Researcher: The target is a bacterial DUF4160 domain-containing protein: MPTILRVGPYSFIFFSSDQGEPTHIHVKRDQQLAKFWLDPVSLAKNRGFKQQELNSITKLVEEHKQTLLEGWYDYFDT

The starting antibody Fv is: VH: QVQLVQSGAEVKKPGASVKVSCKASGYNFTHGNIHWVRQAPGQGLEWMGYILTYYGLTKYNEKFKGKATMTSDTSASTAYMELSSLRSDDTAVYYCARIRPFAPPMKSYWGQGTTVTVSS VL: DIVMTQSPSTLSASVGDRVTITCKASQSIDSRLAWYQQKPGKAPKLLISDASTLASGVPSRFSGSGSGTEFTLTISSLQPDDFATYFCQQYLDYPLTFGQGTKLEIK

Predicted starting complex, target first:
């Protein structure tokens, strides 16, 4: 459940229950939560973000993809 | 147990290049980064960069861009670092390390080091 | 870059002494701080991660504390095997950076 990265109002987090899934990241702001696959980057699930904000978040996920992948392999190393 | 075994010492002349190898065992080589760290004689440790082995993605300390090139061969569980246009101030021990900054807790495992000596 | 500054540079002590080494970061690194021990001709050995978490197999006489910008490594009762150079390392942000080292010598 650690926050891997913070960019502006967004927190980029993993859940411990994510182990065994394809690489992804959860992006949180206030009560909104989105899930993005990382390989390749694409939206998996959205709760509460408007499409224009999702476009901005997608760009942030792509810009930080390498750090997020690093965090995934560090956190879920089995 | 995790083990990183590096290639042997090298003596080079200015202007040459050198490629140091780092063979990993005891874990899935495609899981996580291999970092490179240098230590000049009598000096501290300086992070050079990493390669995320599954993807071949690299991140370099700006100081070493153009100087160092990091690659890996996943079929051989081996990471490589090549130094180009060697100068005498490139003389150092070069370590590979499995560093996991985001693991709970953070862990690191180090190779034995490779001494590179650059002299005329 | 986050600059890590250790003090002292050299520390002379006797077996049985309590010693403390400090590490200061140029900006907050939360608790993303590791301590290493290095003996001549050997690779660094991880002692402490997350500022205070002892690495596997490290004797309990080693302890770490601090957060933000100031951190300490303490050896509660110095043993002969503890004479070495000690480095701190931050891993909040790239480039990863190390302190300049503290050489712990026998008095």
């Amino acid at each position: 459940m650690p926050t891997i990265l913070r960019v502006g109002p967004y927190s980029f987090i993993f859940f411990s229950s994510d182990q065994g899934e394809p690489t992804h990241i959860h992006v949180k702001r206030d009560q909104q939560l989105a899930k993005f696959w990382l390989d390749p980057v694409s939206l998996a699930k959205n709760r509460g973000f408007k499409q224009q904000e999702l476009n901005s978040i997608t760009k942030l996920v792509e810009e930080h993809k390498q750090t997020l992948l690093e965090g995934w392999y560090d956190y879920f190393d089995t | 147990q995790v083990q990183l075994v590096q290639s042997g010492a090298e003596v080079k002349k200015p202007g040459a290049s050198v490629k140091v190898s780092c063979k990993a065992s005891g874990y899935n080589f495609t899981h996580g980064n291999i970092h490179w760290v240098r230590q000049a004689p009598g000096q501290g440790l300086e992070w050079m960069g990493y390669i995320l082995t599954y993807y071949g993605l690299t991140k370099y300390n700006e100081k070493f861009k153009g100087k160092a090139t990091m690659t890996s061969d996943t079929s051989a569980s081996t990471a490589y670092m090549e130094l180009s246009s060697l100068r005498s101030d490139d003389t150092a021990v070069y370590y590979c390390a499995r560093i996991r900054p985001f693991a709970p807790p953070m862990k690191s495992y180090w190779g034995q080091g490779t001494t590179v000596t650059v002299s005329s | 870059d986050i600059v890590m500054t250790q003090s002292p540079s050299t520390l002379s002590a006797s077996v049985g002494d309590r010693v403390t080494i400090t590490c200061k970061a140029s900006q907050s690194i939360d608790s993303r701080l590791a301590w290493y021990q290095q003996k001549p001709g050997k690779a660094p050995k991880l002692l402490i991660s997350d500022a205070s978490t002892l690495a596997s197999g490290v004797p309990s006489r080693f302890s770490g504390s601090g957060s933000g910008t100031e951190f300490t490594l303490t050896i509660s009762s110095l043993q002969p095997d503890d004479f070495a150079t000690y480095f701190c390392q931050q891993y909040l942000d790239y480039p990863l950076t190390f302190g300049q080292g503290t050489k712990l010598e026998i008095k």

Where do they meet?

Modeller: Mainly along the target's helical stretch from Q66 to Y75, plus its strand residue I4 and loop residues D39 and D77. All structures and binding effects here are computed, not measured. Numbering is sequential along each chain. Antibody residues are marked heavy or light, and the rest belong to the target. Each mutant is made from the current lead, initially the starting design, and compared with it.

Researcher: Heavy Y55 in CDR-H2 hydrogen-bonds to D39 and rests against D39, L69 and Y73. Tell me what heavy Y55Q does to affinity.

Modeller: It leaves predicted affinity about unchanged, so the lead stays. Glutamine keeps L69 and Y73 and hydrogen-bonds to the latter, which may offset losing D39 and the contact between heavy Y54 and Y73.

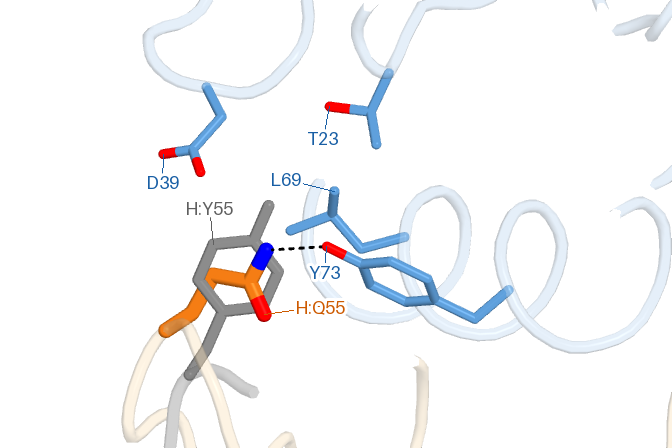
Heavy Y55Q, with the old side chain gray, the new one orange, and target residues T23, D39, L69 and Y73 blue. The close-ups each come from a single predicted structure, whose polar contacts are dashed; some don't hold up in repeat predictions, and the text doesn't count them.

Researcher: Light Y94 in CDR-L3 lies against E70 and hydrogen-bonds to it. Is light Y94N better, worse or a tie?

Modeller: Worse, by prediction. The mutant has no reliable modelled arrangement, so its contacts are unknown. Asparagine can donate a hydrogen bond, but is probably too short to reach that carboxylate.

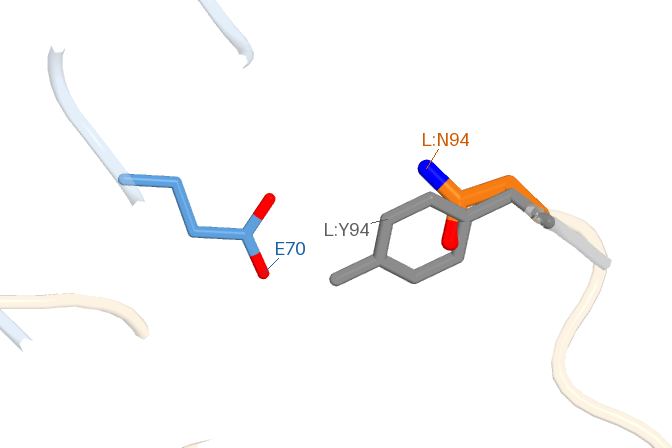
Light Y94N with target E70.

Researcher: Heavy R100 in CDR-H3 touches D74 and D77, with a hydrogen bond to the D74 backbone and a salt bridge to D77. Characterise the outcome of heavy R100K.

Modeller: Essentially unchanged predicted binding. Lysine still touches D74 and hydrogen-bonds to the D77 backbone, while heavy H31 gains contact with D77. The lost salt bridge seems dispensable.

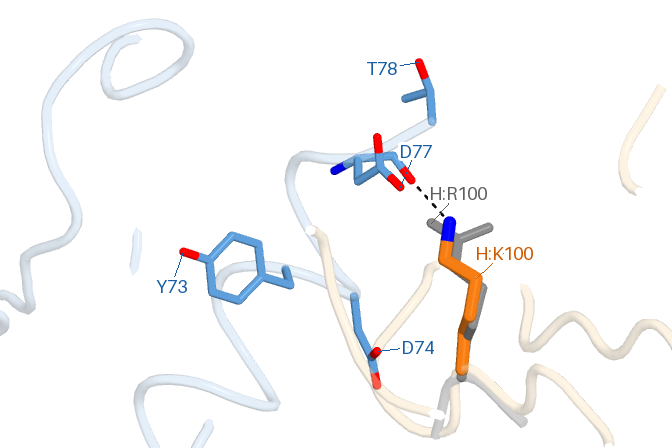
Heavy R100K with target Y73, D74, D77 and T78.

Researcher: Heavy Y54 in CDR-H2 leans on Y73. Gain, loss or no change from heavy Y54W?

Modeller: No appreciable change is predicted. Tryptophan finds no consistent target contact, and heavy H31 trades its hydrogen bond to D77 for one to the T78 backbone. The original ring contact probably contributes little.

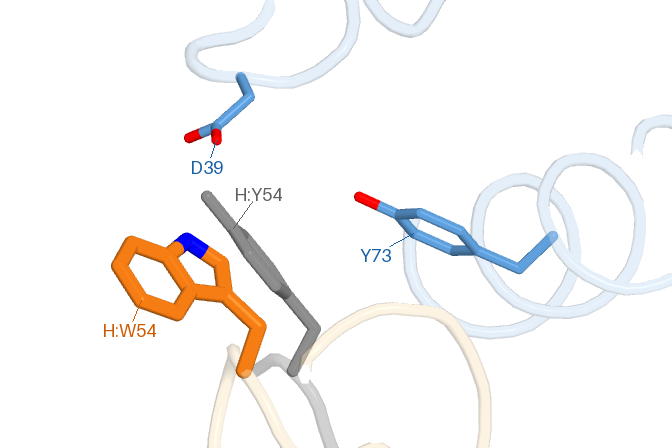
Heavy Y54W with target D39 and Y73.

Researcher: Heavy L52, also in CDR-H2, sits against L69. Would ordering heavy L52V give me a better binder?

Modeller: No, one predicted to be far worse, with no dependable placement on the target. Valine is shorter and branches nearer the backbone, so it may fall short of the helix or distort its own loop.

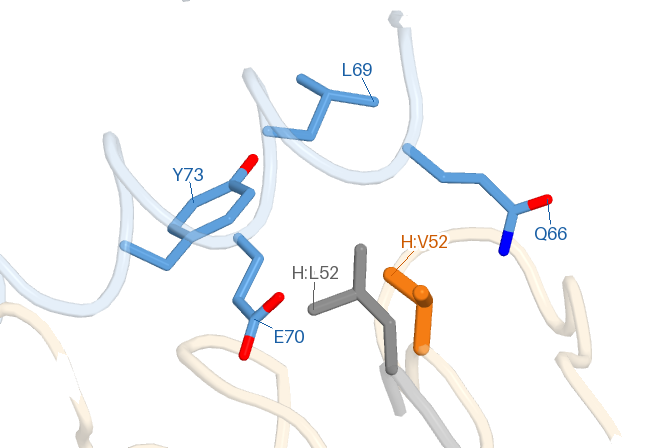
Heavy L52V with target Q66, L69, E70 and Y73.

Researcher: Heavy N33 in CDR-H1 touches E70 and hydrogen-bonds to it. Does heavy N33Y make the antibody less effective at binding?

Modeller: Yes, far less effective in the prediction. The complex is too uncertain to assign contacts. A bulky ring plausibly cannot fit where the small amide sits, among the other side chains surrounding E70.

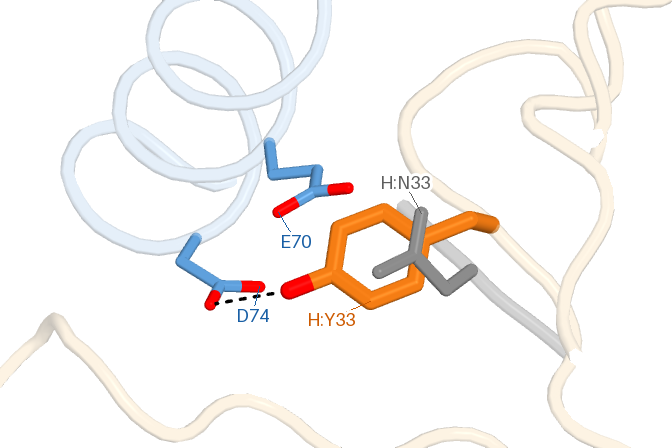
Heavy N33Y with target E70 and D74.

Researcher: Heavy Y50 in CDR-H2 hydrogen-bonds to Q66 and E70 and presses against E70. Tell me what heavy Y50F does to affinity.

Modeller: It lowers predicted affinity, and no trustworthy geometry emerges. Phenylalanine lacks the hydroxyl, so it may leave a large nonpolar ring against polar groups it cannot satisfy.

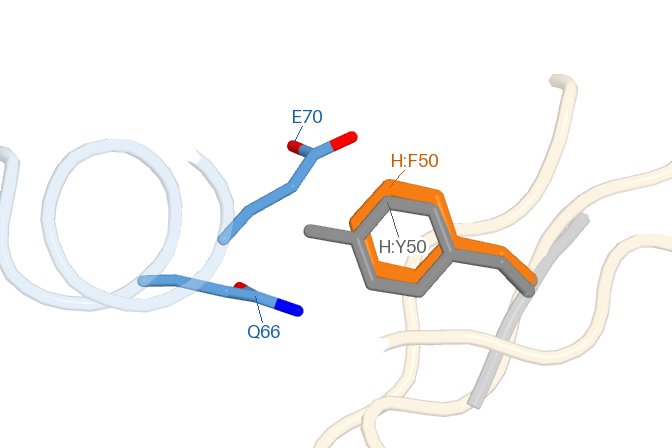
Heavy Y50F with target Q66 and E70.

Researcher: Heavy F102 in CDR-H3 covers I4, E70, G71 and D74, and its backbone hydrogen-bonds to D74. Tag heavy F102N as better, worse or a tie.

Modeller: A predicted tie. Asparagine keeps those contacts except E70 and adds a side-chain hydrogen bond to D74, perhaps compensating for the ring. Elsewhere, heavy H31 touches T78 and loses its bond to D77, and heavy Y54 leaves Y73.

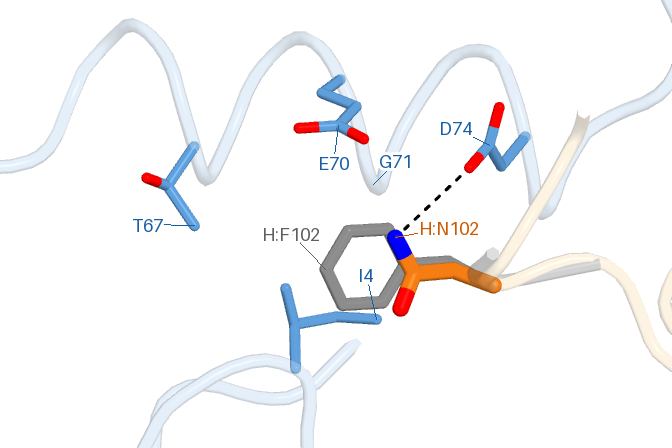
Heavy F102N with target I4, T67, E70, G71 and D74.

Researcher: Back to heavy Y55, which bonds to D39 and contacts L69 and Y73. How would you characterise heavy Y55D?

Modeller: Impaired binding is predicted, without a clear structure to inspect. Since neutral glutamine is tolerated, losing the ring is unlikely to be the whole cause. Aspartate may be repelled by D39 and too short to cover L69 and Y73.

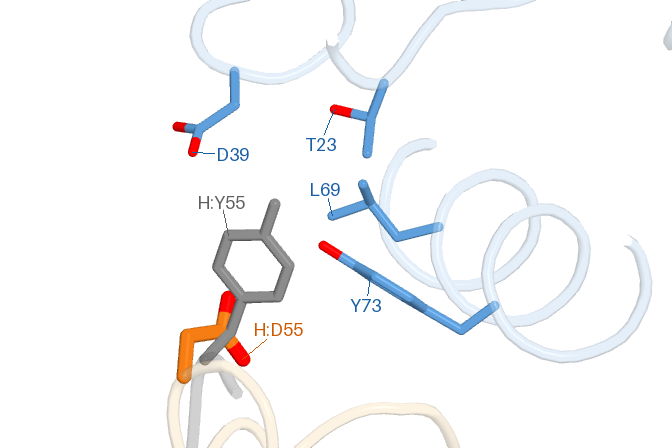
Heavy Y55D with target T23, D39, L69 and Y73.

Researcher: The current lead still has heavy Y50 bonding to Q66 and E70. Gain, loss or no change from heavy Y50V?

Modeller: About no change in computed binding. Valine only grazes both residues, while the heavy L57 backbone gains a hydrogen bond to Q66. Heavy N33 loses its bond to E70, heavy Y54 its packing with Y73, and heavy R100 its packing with D77. So the hydroxyl is not essential. Perhaps a small residue leaves room for water or rearrangement that phenylalanine denies.

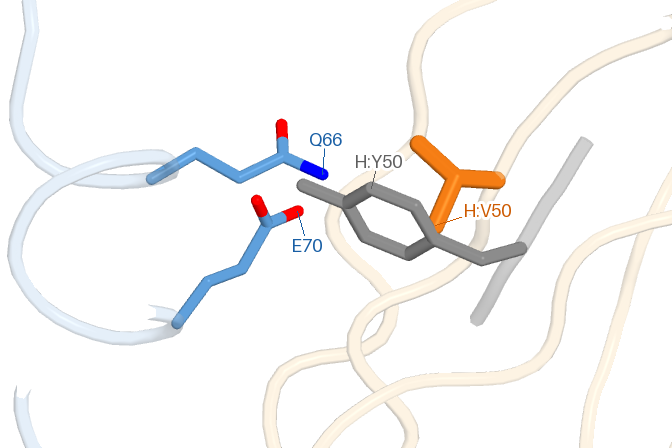
Heavy Y50V with target Q66 and E70.

Researcher: Heavy R100 still bonds to the D74 backbone and pairs with D77. Would ordering heavy R100M give me a better binder than I have now?

Modeller: Yes, a better predicted binder, and it becomes the current lead. Methionine lies against D74 and D77 without either polar bond, and heavy Y54 loses contact with Y73. The contacts alone don't explain the gain. As lysine only ties, an uncharged chain may be cheaper to bury here than either cation.

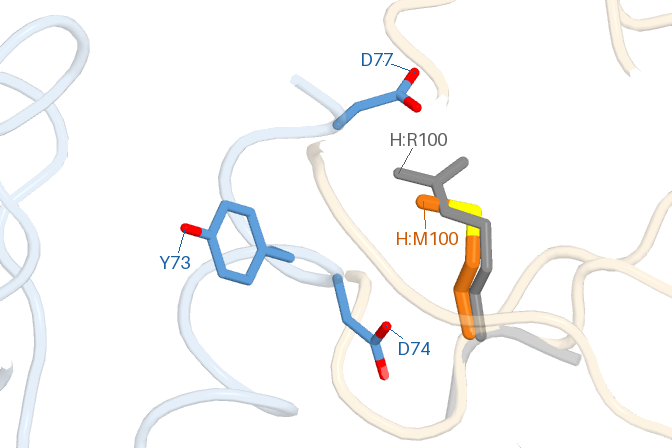
Heavy R100M with target Y73, D74 and D77.

Researcher: Its CDR-H3 neighbour, heavy P101, only brushes E70 and D74. Does adding heavy P101R make the antibody less effective at binding?

Modeller: No, it is predicted to be far more effective, and the current lead now carries heavy R100M/P101R. Arginine lies along E70 and forms a salt bridge with it, while its backbone hydrogen-bonds to D74. Heavy L52 shifts from L69 to E70. The gain may come from both the complementary charge and the backbone NH, which proline lacks.

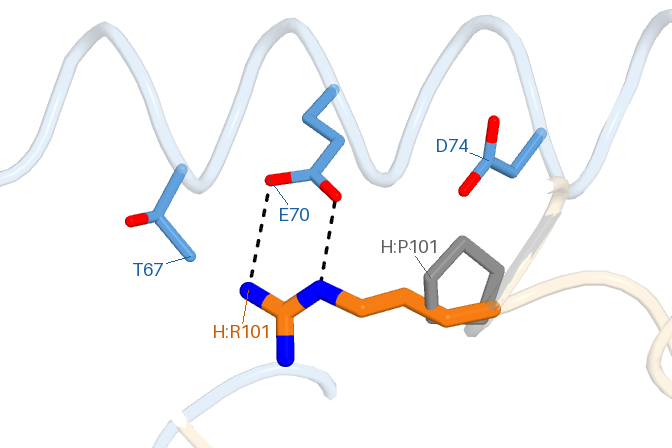
Heavy P101R with target T67, E70 and D74.

Researcher: In this lead, heavy H31 in CDR-H1 contacts Y73 and D77. Tell me what heavy H31R does to affinity.

Modeller: It leaves expected affinity about the same, so histidine stays. Arginine keeps both contacts and adds a salt bridge to D77, whose benefit may be cancelled by the cost of desolvating and immobilising a long side chain.

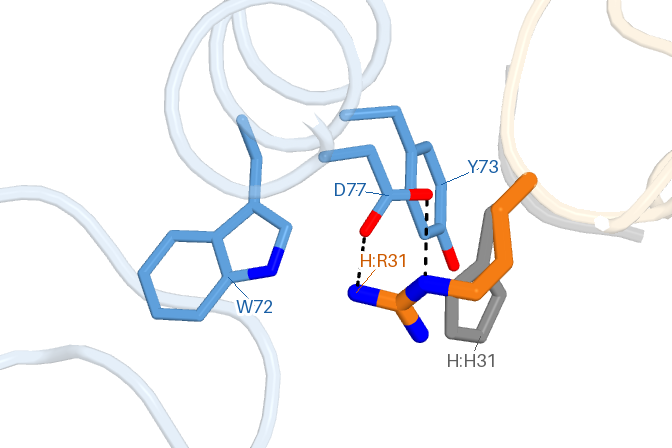
Heavy H31R with target W72, Y73 and D77.

Researcher: Light T53 in CDR-L2 has no persistent contact with the target. Better, worse or tie for light T53S?

Modeller: A tie, as modelled. Serine makes no lasting contact either, so the target probably never senses the missing methyl group.

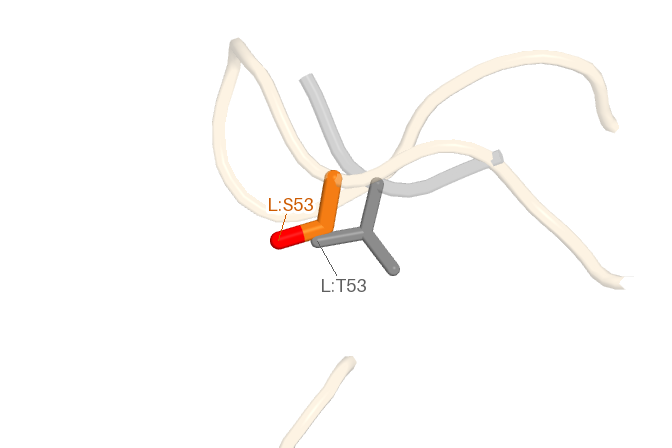
Light T53S, with no target residue near enough to draw.

Researcher: Heavy N28 in CDR-H1 just skims D77. Characterise the outcome of heavy N28T.

Modeller: Predicted binding is effectively unchanged. Threonine's contact with D77 is equally marginal, and exchanging small polar residues at the rim seems to matter little.

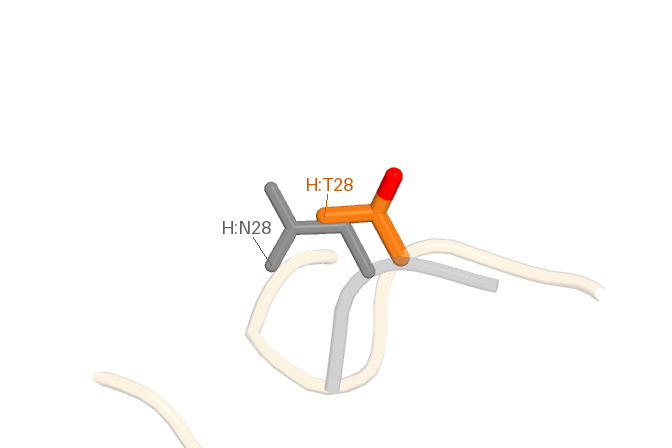
Heavy N28T, with no target residue within drawing range.

Researcher: Heavy G32 in CDR-H1 scarcely reaches Y73. Gain, loss or no change from heavy G32L?

Modeller: A predicted loss. Leucine only grazes D77. Heavy Y27 now touches and hydrogen-bonds to D77, and heavy N33 bonds to the E70 backbone, but packing is lost between heavy R101 and E70 and between heavy P104 and Y75. The added bulk may shift the loops at the expense of CDR-H3.

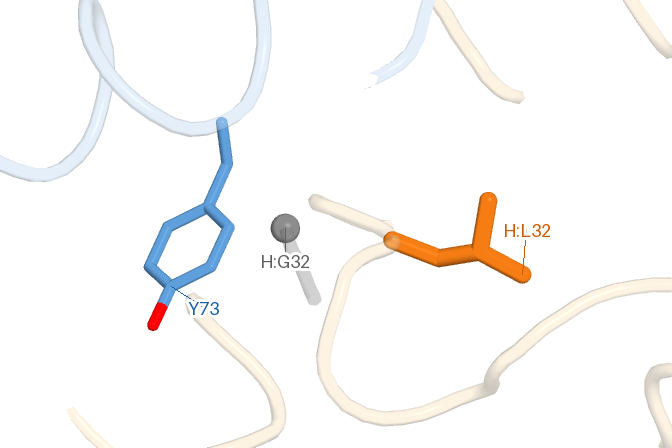
Heavy G32L with target Y73.

Researcher: Which design comes out best overall?

Modeller: Heavy R100M/P101R, predicted to bind far better than the start, with moderate confidence in its modelled interface. Its sequence is: VH: QVQLVQSGAEVKKPGASVKVSCKASGYNFTHGNIHWVRQAPGQGLEWMGYILTYYGLTKYNEKFKGKATMTSDTSASTAYMELSSLRSDDTAVYYCARIMRFAPPMKSYWGQGTTVTVSS VL: DIVMTQSPSTLSASVGDRVTITCKASQSIDSRLAWYQQKPGKAPKLLISDASTLASGVPSRFSGSGSGTEFTLTISSLQPDDFATYFCQQYLDYPLTFGQGTKLEIK

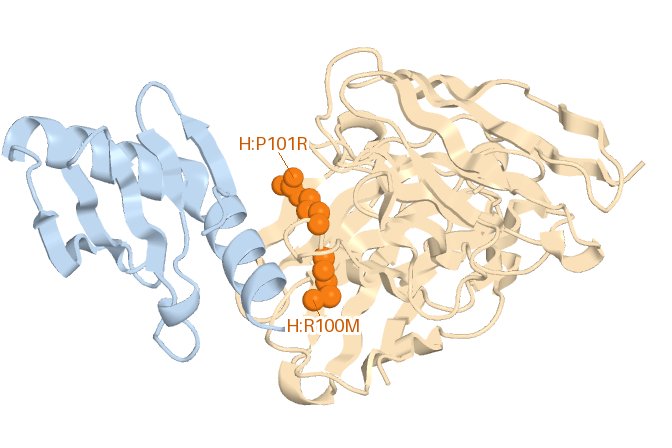
The final complex, with the target pale blue, the antibody pale orange, and the side chains of heavy R100M/P101R as orange spheres.

Researcher: What does this target want from a binder?

Modeller: The predictions favor hydrogen-bond donors and a well-placed positive charge around the acidic helix residues E70 and D74. Arginine at heavy 101 pairs with E70, which also accepts hydrogen bonds from light Y94 and heavy Y50. In the final model, D74 bonds to heavy N33 and the backbone at heavy 101 and 102, with uncharged heavy M100 against it. Heavy R98 pairs with D77, but further salt bridges to D77 from heavy 31 or 100 show no predicted advantage.

They also favor leucine's reach at heavy 52, small residues at heavy 32 and 33, and a neutral side chain long enough to cover L69 and Y73 at heavy 55. Heavy 102 accepts either phenylalanine or asparagine. They argue against shortening heavy L52 or light Y94, adding bulk at heavy 32 or 33, putting aspartate beside D39, and using phenylalanine at heavy 50, where either tyrosine or valine serves.